User: A lone tryptophan sits in the binding site of my target, a Sigma-70 family RNA polymerase sigma factor. What does this site ask of a 69-residue minibinder?

Target: MLNKTLSETCNEVIFSSFFKSNAKMLRNFLFYKFGNKEKAEDLVQEAFIRLWQNCQDVPIEKAKSYVYTVANNGALNIIAHEKVVLNYSKTTTSRDKTHETPEFILEEKQFKKKLLTAIANLNETQRVAFLMHRIDGKKYIEIAEELNIGIKAVEKRISQALLELRKEINNLK

Starting binder: SEEEEADEAEILRKMGGSTEEAKKKFIKMLTKLILEQRREDEEAGENSIADKLNRLLDWLANGFKDDDQ

Model: That residue, target Trp52, meets the binder's first two helices, while binder helix 3 lies along a largely hydrophobic surface. All structures and changes in binding described here are computed, with none measured. Each step makes substitutions in the best design so far and is compared with it.

User: Is Glu36Ile with Asp41Val and Leu57Ser enhancing, neutral or detrimental?

Model: Strongly detrimental, by prediction. In helix 2, Glu36 only grazes target Lys20, but Asp41 forms a salt bridge with target Arg27. In helix 3, Leu57 rests against target Lys112, Leu115 and Leu116. The variant has no reliable modelled placement. Losing both charge pairing and hydrophobic packing is a plausible cause, though no single substitution can be blamed.

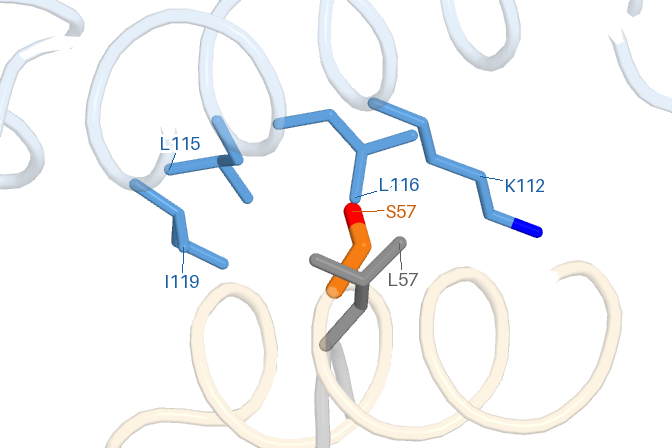
Leu57Ser beside target Lys112, Leu115 and Leu116, with the old side chain gray, the new one orange and target residues blue. Each close-up shows one of several predicted models, with close polar atoms joined by dashes; the text goes by what most predictions agree on, which may be fewer bonds.

User: True or false: the Leu57Phe variant binds less tightly.

Model: True, it is predicted to bind less tightly. The ring keeps leucine's partners and adds target Tyr88, but binder Ala22, Asp58 and Leu60 lose their contacts with target Trp52, Lys112 and Ile119, respectively. In this setting, the extra bulk may shift the binder.

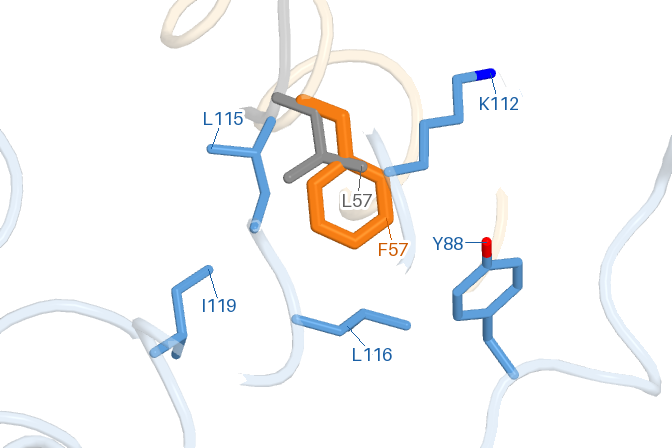
Leu57Phe with target Tyr88, Lys112, Leu115 and Leu116.

User: Characterise the effect of Arg38Met.

Model: Unfavourable: predicted binding suffers. Arg38 in helix 2 pairs with target Glu41, a salt bridge that uncharged methionine cannot make. That may explain the loss, although the variant's bound position is uncertain.

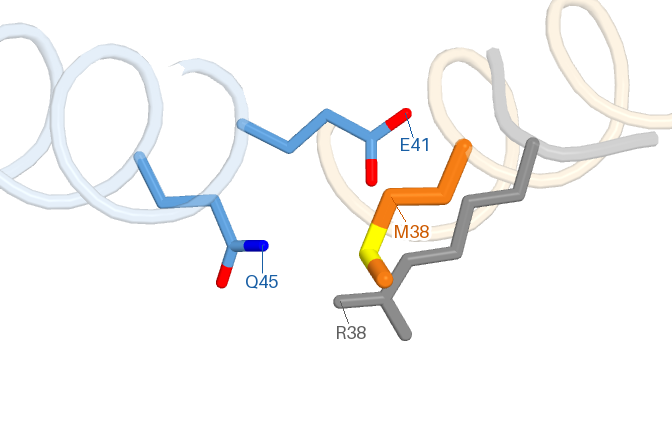
Arg38Met with target Glu41 and Gln45.

User: Suppose Ala22Ser, Leu33Phe and Leu56Phe are introduced. What happens?

Model: Binding is expected to weaken greatly. In helix 2, Ala22 touches target Trp52, and Leu33 lies against target Ser16, Phe19 and Lys20. In helix 3, Leu56 meets target Phe130, Arg134 and Ile135. The new rings may crowd these sites, but there is no dependable structure to check.

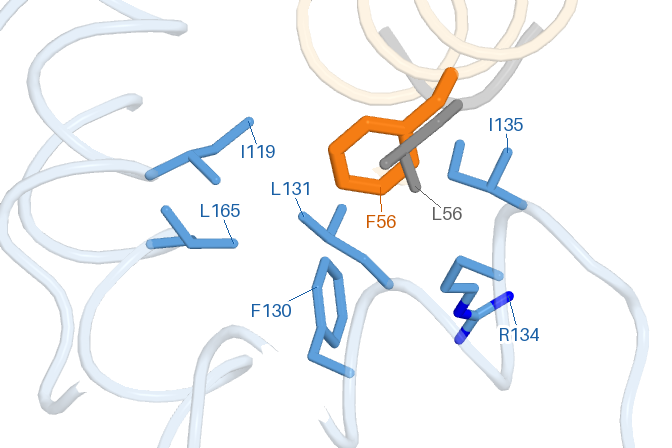
Leu56Phe with target Phe130, Arg134 and Ile135.

User: Is binding preserved, improved or reduced after Lys25Tyr, Leu33Lys and Leu60Trp?

Model: Sharply reduced in the prediction, with no convincing bound arrangement. Helix 2 gives up Lys25's salt bridge to target Glu12 and takes on a charge where Leu33 meets target Phe19. In helix 3, a large ring replaces the leucine fitted against target Ile119, Leu165 and Ile169. Any of these could hurt.

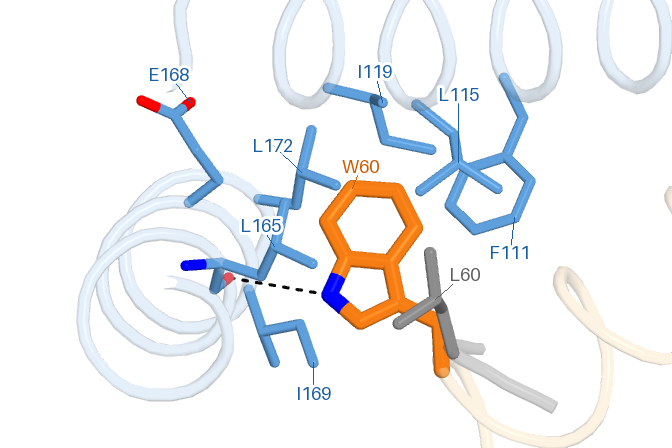
Leu60Trp with target Ile119, Leu165 and Ile169.

User: How would you classify Lys52Tyr?

Model: Detrimental to computed affinity. Lys52 in helix 3 leans on target Ile135. The tyrosine variant cannot be placed with confidence, and the old contact does not explain why.

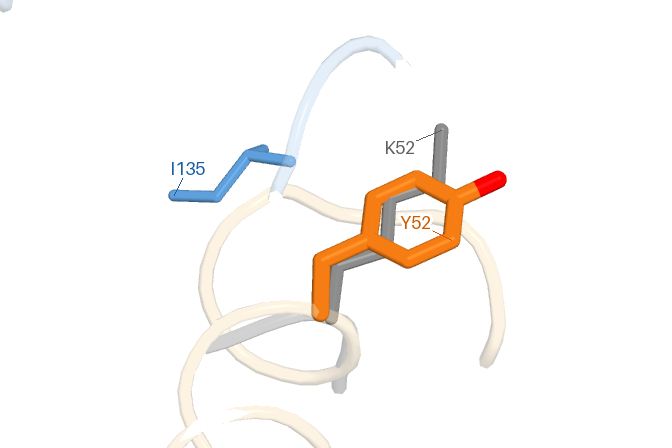
Lys52Tyr with target Ile135.

User: True or false: Leu56Tyr loosens binding.

Model: True, as modelled. This changes only the helix 3 leucine against target Phe130, Arg134 and Ile135, and no trustworthy complex emerges. Both variants with a ring here lose, suggesting that the space suits a slimmer side chain. The starting binder remains the best design so far.

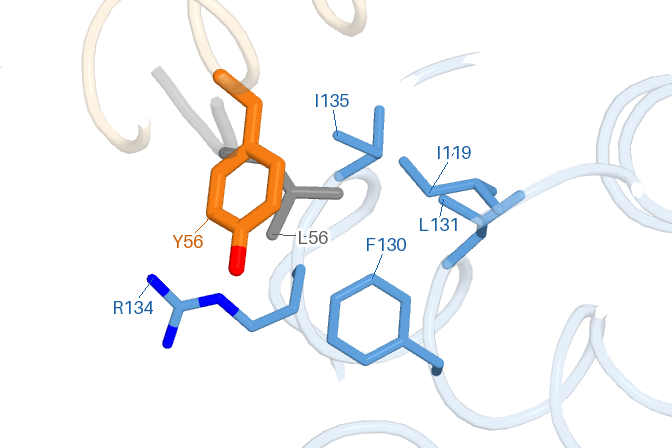
Leu56Tyr with target Phe130, Arg134 and Ile135.

User: Characterise Asp51Gly together with Phe64Trp.

Model: Favourable: predicted binding improves, and both carry forward. Position 51 in helix 3 has no consistent target contact before or after. In the following loop, Trp64 covers the same target residues as phenylalanine: Leu162, Leu165, Arg166 and Ile169. Binder Ile49 also gains target Tyr32, and binder Glu10 no longer sits near the like charge of target Asp42. Either substitution could be responsible.

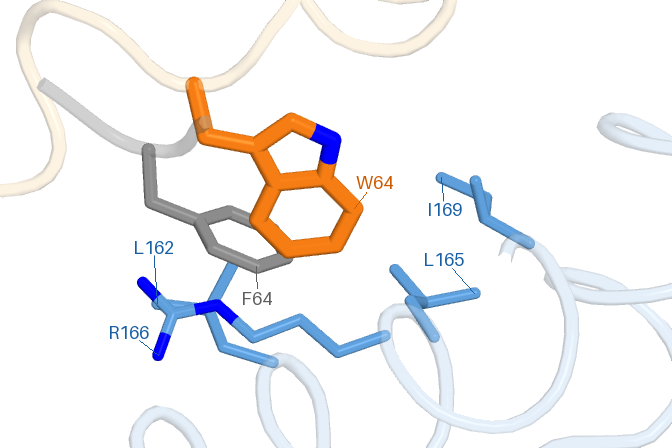
Phe64Trp with target Leu162, Leu165, Arg166 and Ile169.

User: What would happen with Lys23Asp?

Model: Binding is expected to improve, so Asp23 stays. Lysine at this helix 2 position hardly reaches target Trp52, whereas aspartate forms a hydrogen bond with it. A carboxylate suits the indole NH, which probably explains the gain. Binder Lys14 also gains a salt bridge to target Asp42, although binder Glu10 returns near that acid, and binder Met15 and Ile34 lose some packing.

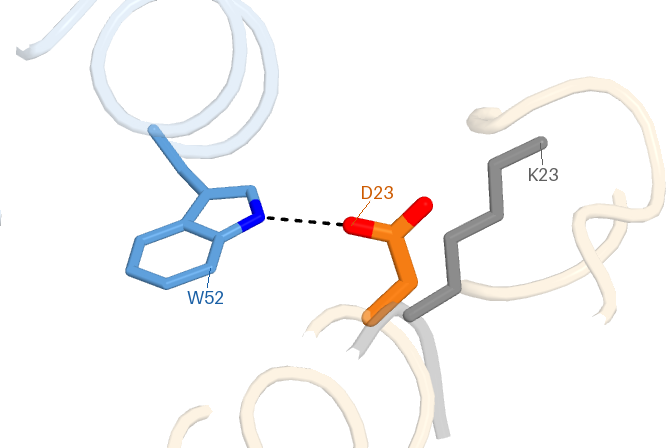
Lys23Asp with target Trp52.

User: Do Lys14Gly and Asn62Arg preserve, improve or reduce binding?

Model: They reduce predicted binding and are dropped. Lys14 in helix 1 pairs with target Asp42, hydrogen-bonds to target Gln45 and lies against target Ile49. Glycine merely brushes the surface, and binder Asp23 loses its bond to target Trp52. Position 62 in helix 3 has no lasting contact either way, so removing the lysine is the likelier cause.

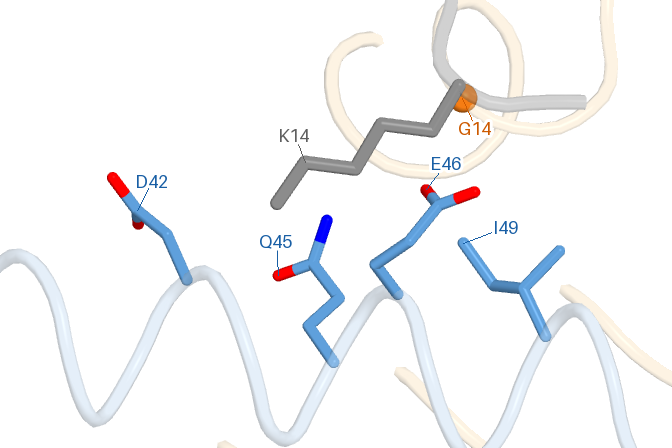
Lys14Gly with target Asp42, Gln45, Glu46 and Ile49.

User: Classify Asp7Leu, Ile49Leu and Trp64Phe together.

Model: Enhancing, by prediction, and all three carry forward. Leu7 in helix 1 just reaches target Gln45, where aspartate has no steady contact. In helix 3, Leu49 keeps target Phe31 but trades target Tyr32 and Tyr88 for Arg27 and Ile135. Trp64 by now rests only on target Ile169, and Phe64 recovers target Leu162, Leu165 and Arg166. Binder Ile34 and Leu53 gain target Phe19 and Phe31, respectively. Better overall packing seems likely, but the credit cannot be divided.

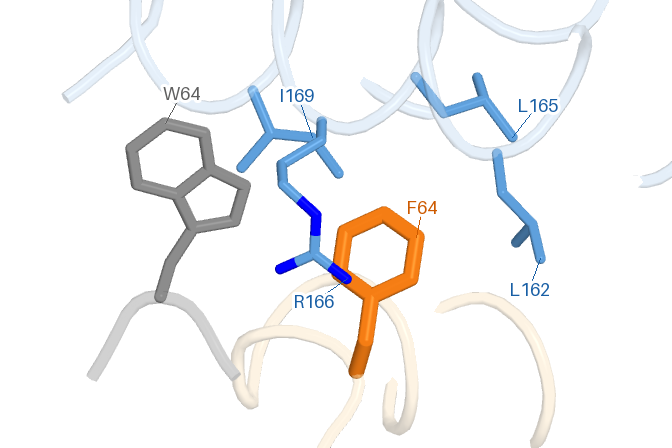
Trp64Phe with target Leu162, Leu165, Arg166 and Ile169, the old binder laid onto the new pose.

User: True or false: Met29Asp, Asp41Glu and Leu53Ile weaken binding.

Model: False; modelled binding is roughly equal, and they are not kept. In helix 2, Asp29 exchanges packing against target Glu12 and Phe15 for a like charge near that glutamate, while Glu41 preserves the bridge to target Arg27. In helix 3, Ile53 holds target Phe31 and Tyr88 but loses Leu116 and Ile135. The contacts do not explain why this costs so little.

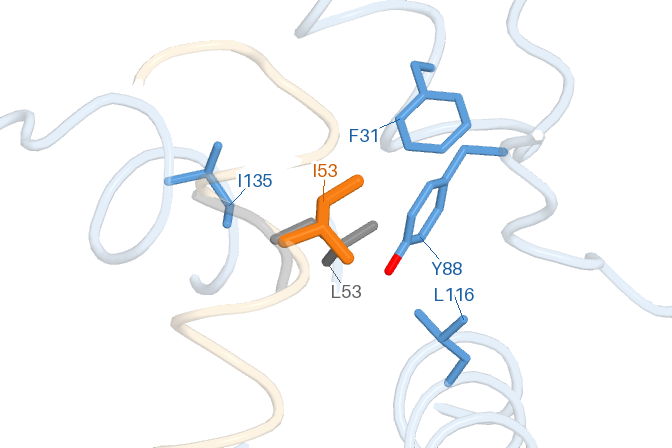
Leu53Ile with target Phe31, Tyr88, Leu116 and Ile135.

User: Characterise Leu56Glu with Trp59Phe.

Model: Neutral: predicted binding is essentially unaltered, and neither helix 3 change is adopted. Glu56 loses target Phe130 but still lies along target Arg134 and Ile135, adding a salt bridge to the arginine. Phe59 keeps target Arg134 but lacks tryptophan's reach to target Phe130 and Leu162. The new charge pair may offset the lost packing.

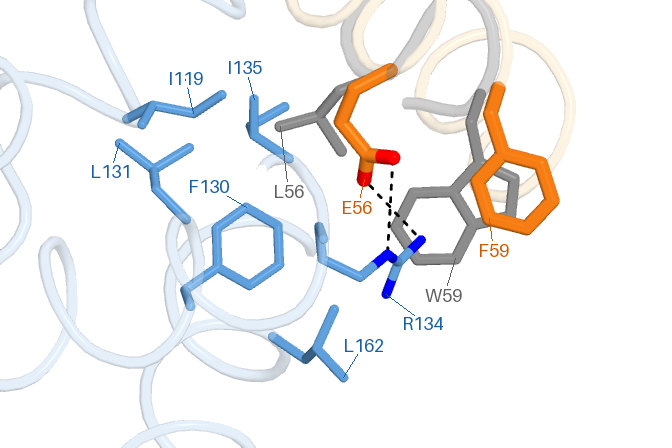
Leu56Glu and Trp59Phe with target Phe130, Arg134, Ile135 and Leu162.

User: Suppose Glu2Ala, Gln37Ala and Ala50Glu go in.

Model: Little change is expected, so the design stays as it is. Position 2 in helix 1 makes no regular contact, and position 37 in helix 2 only skims the target with either residue. In helix 3, Glu50 keeps alanine's contact with target Tyr88, reaches target Lys90 and bridges to target Lys37. An added salt bridge need not bring a net gain, perhaps because exposed charges are already well solvated.

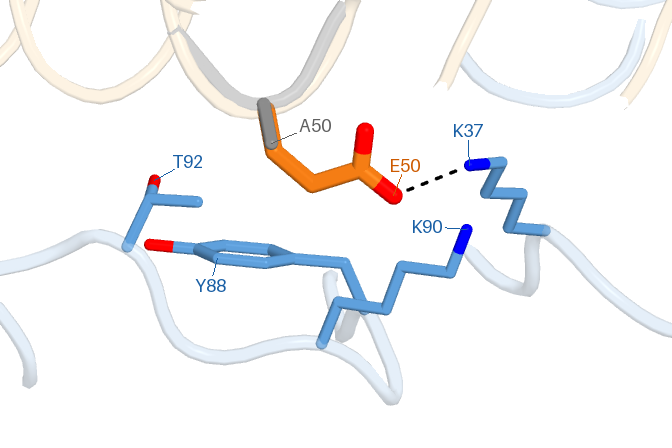
Ala50Glu with target Lys37, Tyr88 and Lys90.

User: Is binding preserved, improved or reduced following Leu53Phe, Asn54Asp and Leu57Phe?

Model: Preserved, as computed, and these helix 3 changes are left behind. Phe53 swaps target Leu116 for Leu131, Asp54 turns a hydrogen bond with target Lys112 into a salt bridge, and Phe57 again adds target Tyr88. Since Leu57Phe alone harms the starting binder, its companions or the intervening substitutions may compensate.

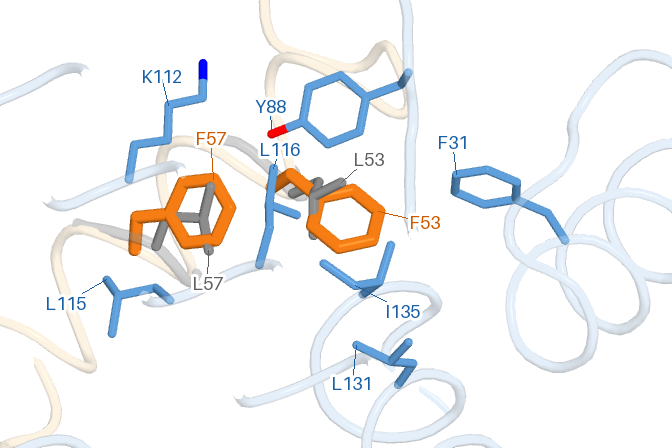
Leu53Phe and Leu57Phe with target Phe31, Tyr88, Lys112, Leu116 and Leu131.

User: Is Lys25Arg enhancing, neutral or detrimental?

Model: Neutral in the prediction, so lysine stays. In this design, Lys25 of helix 2 scarcely meets target Glu12. Arginine forms a salt bridge there, but that pairing apparently adds little.

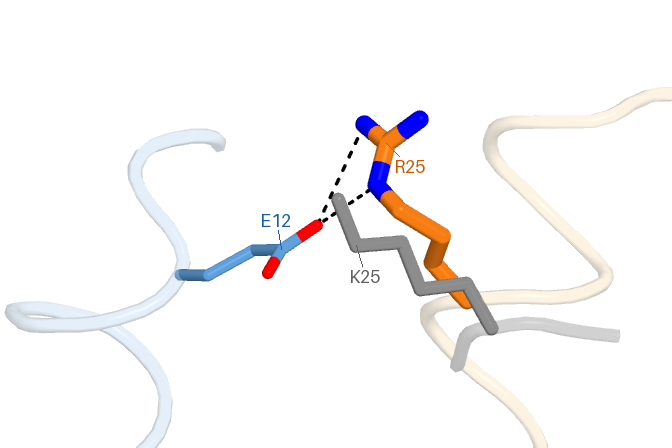
Lys25Arg with target Glu12.

User: True or false: the variant with Ser18Thr and Glu21Pro binds less tightly.

Model: False; predicted binding is about equal, and neither is retained. Position 18, in the loop before helix 2, and position 21, early in that helix, have no persistent target contact before or after. Proline is often tolerated in a helix's first turn, which may apply here.

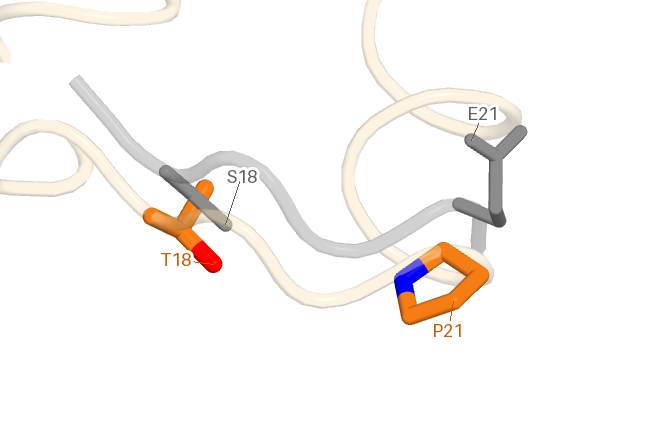
Ser18Thr and Glu21Pro, with no target residue near enough to draw.

User: Characterise Leu53Val with Phe64Ala.

Model: Neutral: computed binding hardly moves, and the pair is set aside. In helix 3, Val53 loses target Tyr88 and only brushes target Phe31, Leu116 and Ile135. In the loop, Ala64 gives up the ring's packing and makes a backbone hydrogen bond to target Arg166. Binder Leu60 picks up target Leu165, which may help, but the contacts do not fully explain this tolerance.

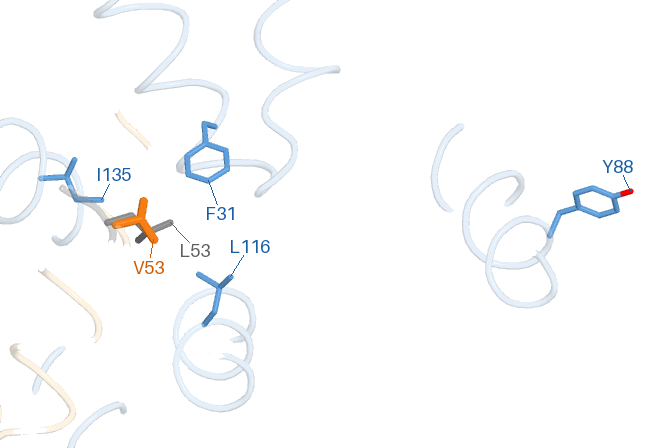
Leu53Val with target Phe31, Tyr88, Leu116 and Ile135.

User: Which design comes out best overall?

Model: The one carrying Asp7Leu, Lys23Asp, Ile49Leu and Asp51Gly, with position 64 back to phenylalanine. It is predicted to bind far better than the start, with a confidently modelled interface.

Final binder: SEEEEALEAEILRKMGGSTEEADKKFIKMLTKLILEQRREDEEAGENSLAGKLNRLLDWLANGFKDDDQ

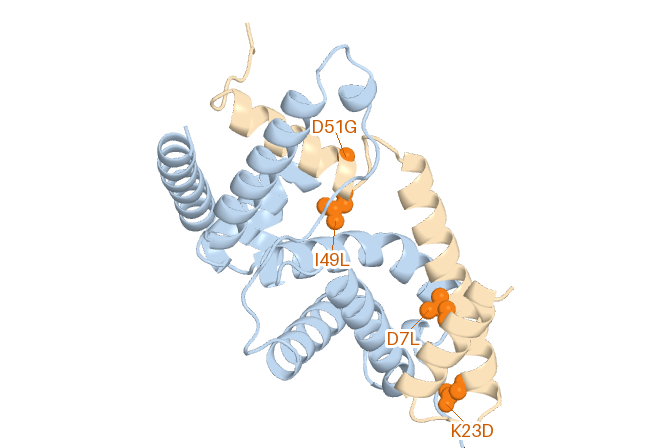
The whole final complex, with the target pale blue, the binder pale orange and side chains that differ from the start as orange spheres.

User: What does this target want from a binder?

Model: The predictions favour hydrophobic helical faces edged with well-placed polar groups. The clearest single gain is binder Asp23, which accepts a hydrogen bond from target Trp52. They also favour keeping binder Arg38, and probably binder Lys14 facing target Asp42 and an acid at binder position 41 facing target Arg27.

In helix 2, nonpolar Phe26, Leu30, Leu33 and Ile34 cover the target surface around Phe15, Phe19, Ile49 and Trp52. In helix 3, leucines at 49, 56, 57 and 60 cover target Phe31, Phe130, Ile135, Leu115, Leu116 and Ile119. Binder positions 29, 53, 59 and 64 appear more forgiving, though each is varied only alongside other substitutions.

The predictions argue against tyrosine at binder position 52 or 56 and against phenylalanine alone at 57. With less certainty, they discourage replacing binder Leu33, enlarging Leu60, or shrinking Lys14 or Leu57. Extra salt bridges to target Glu12 or Lys37 bring no evident predicted benefit.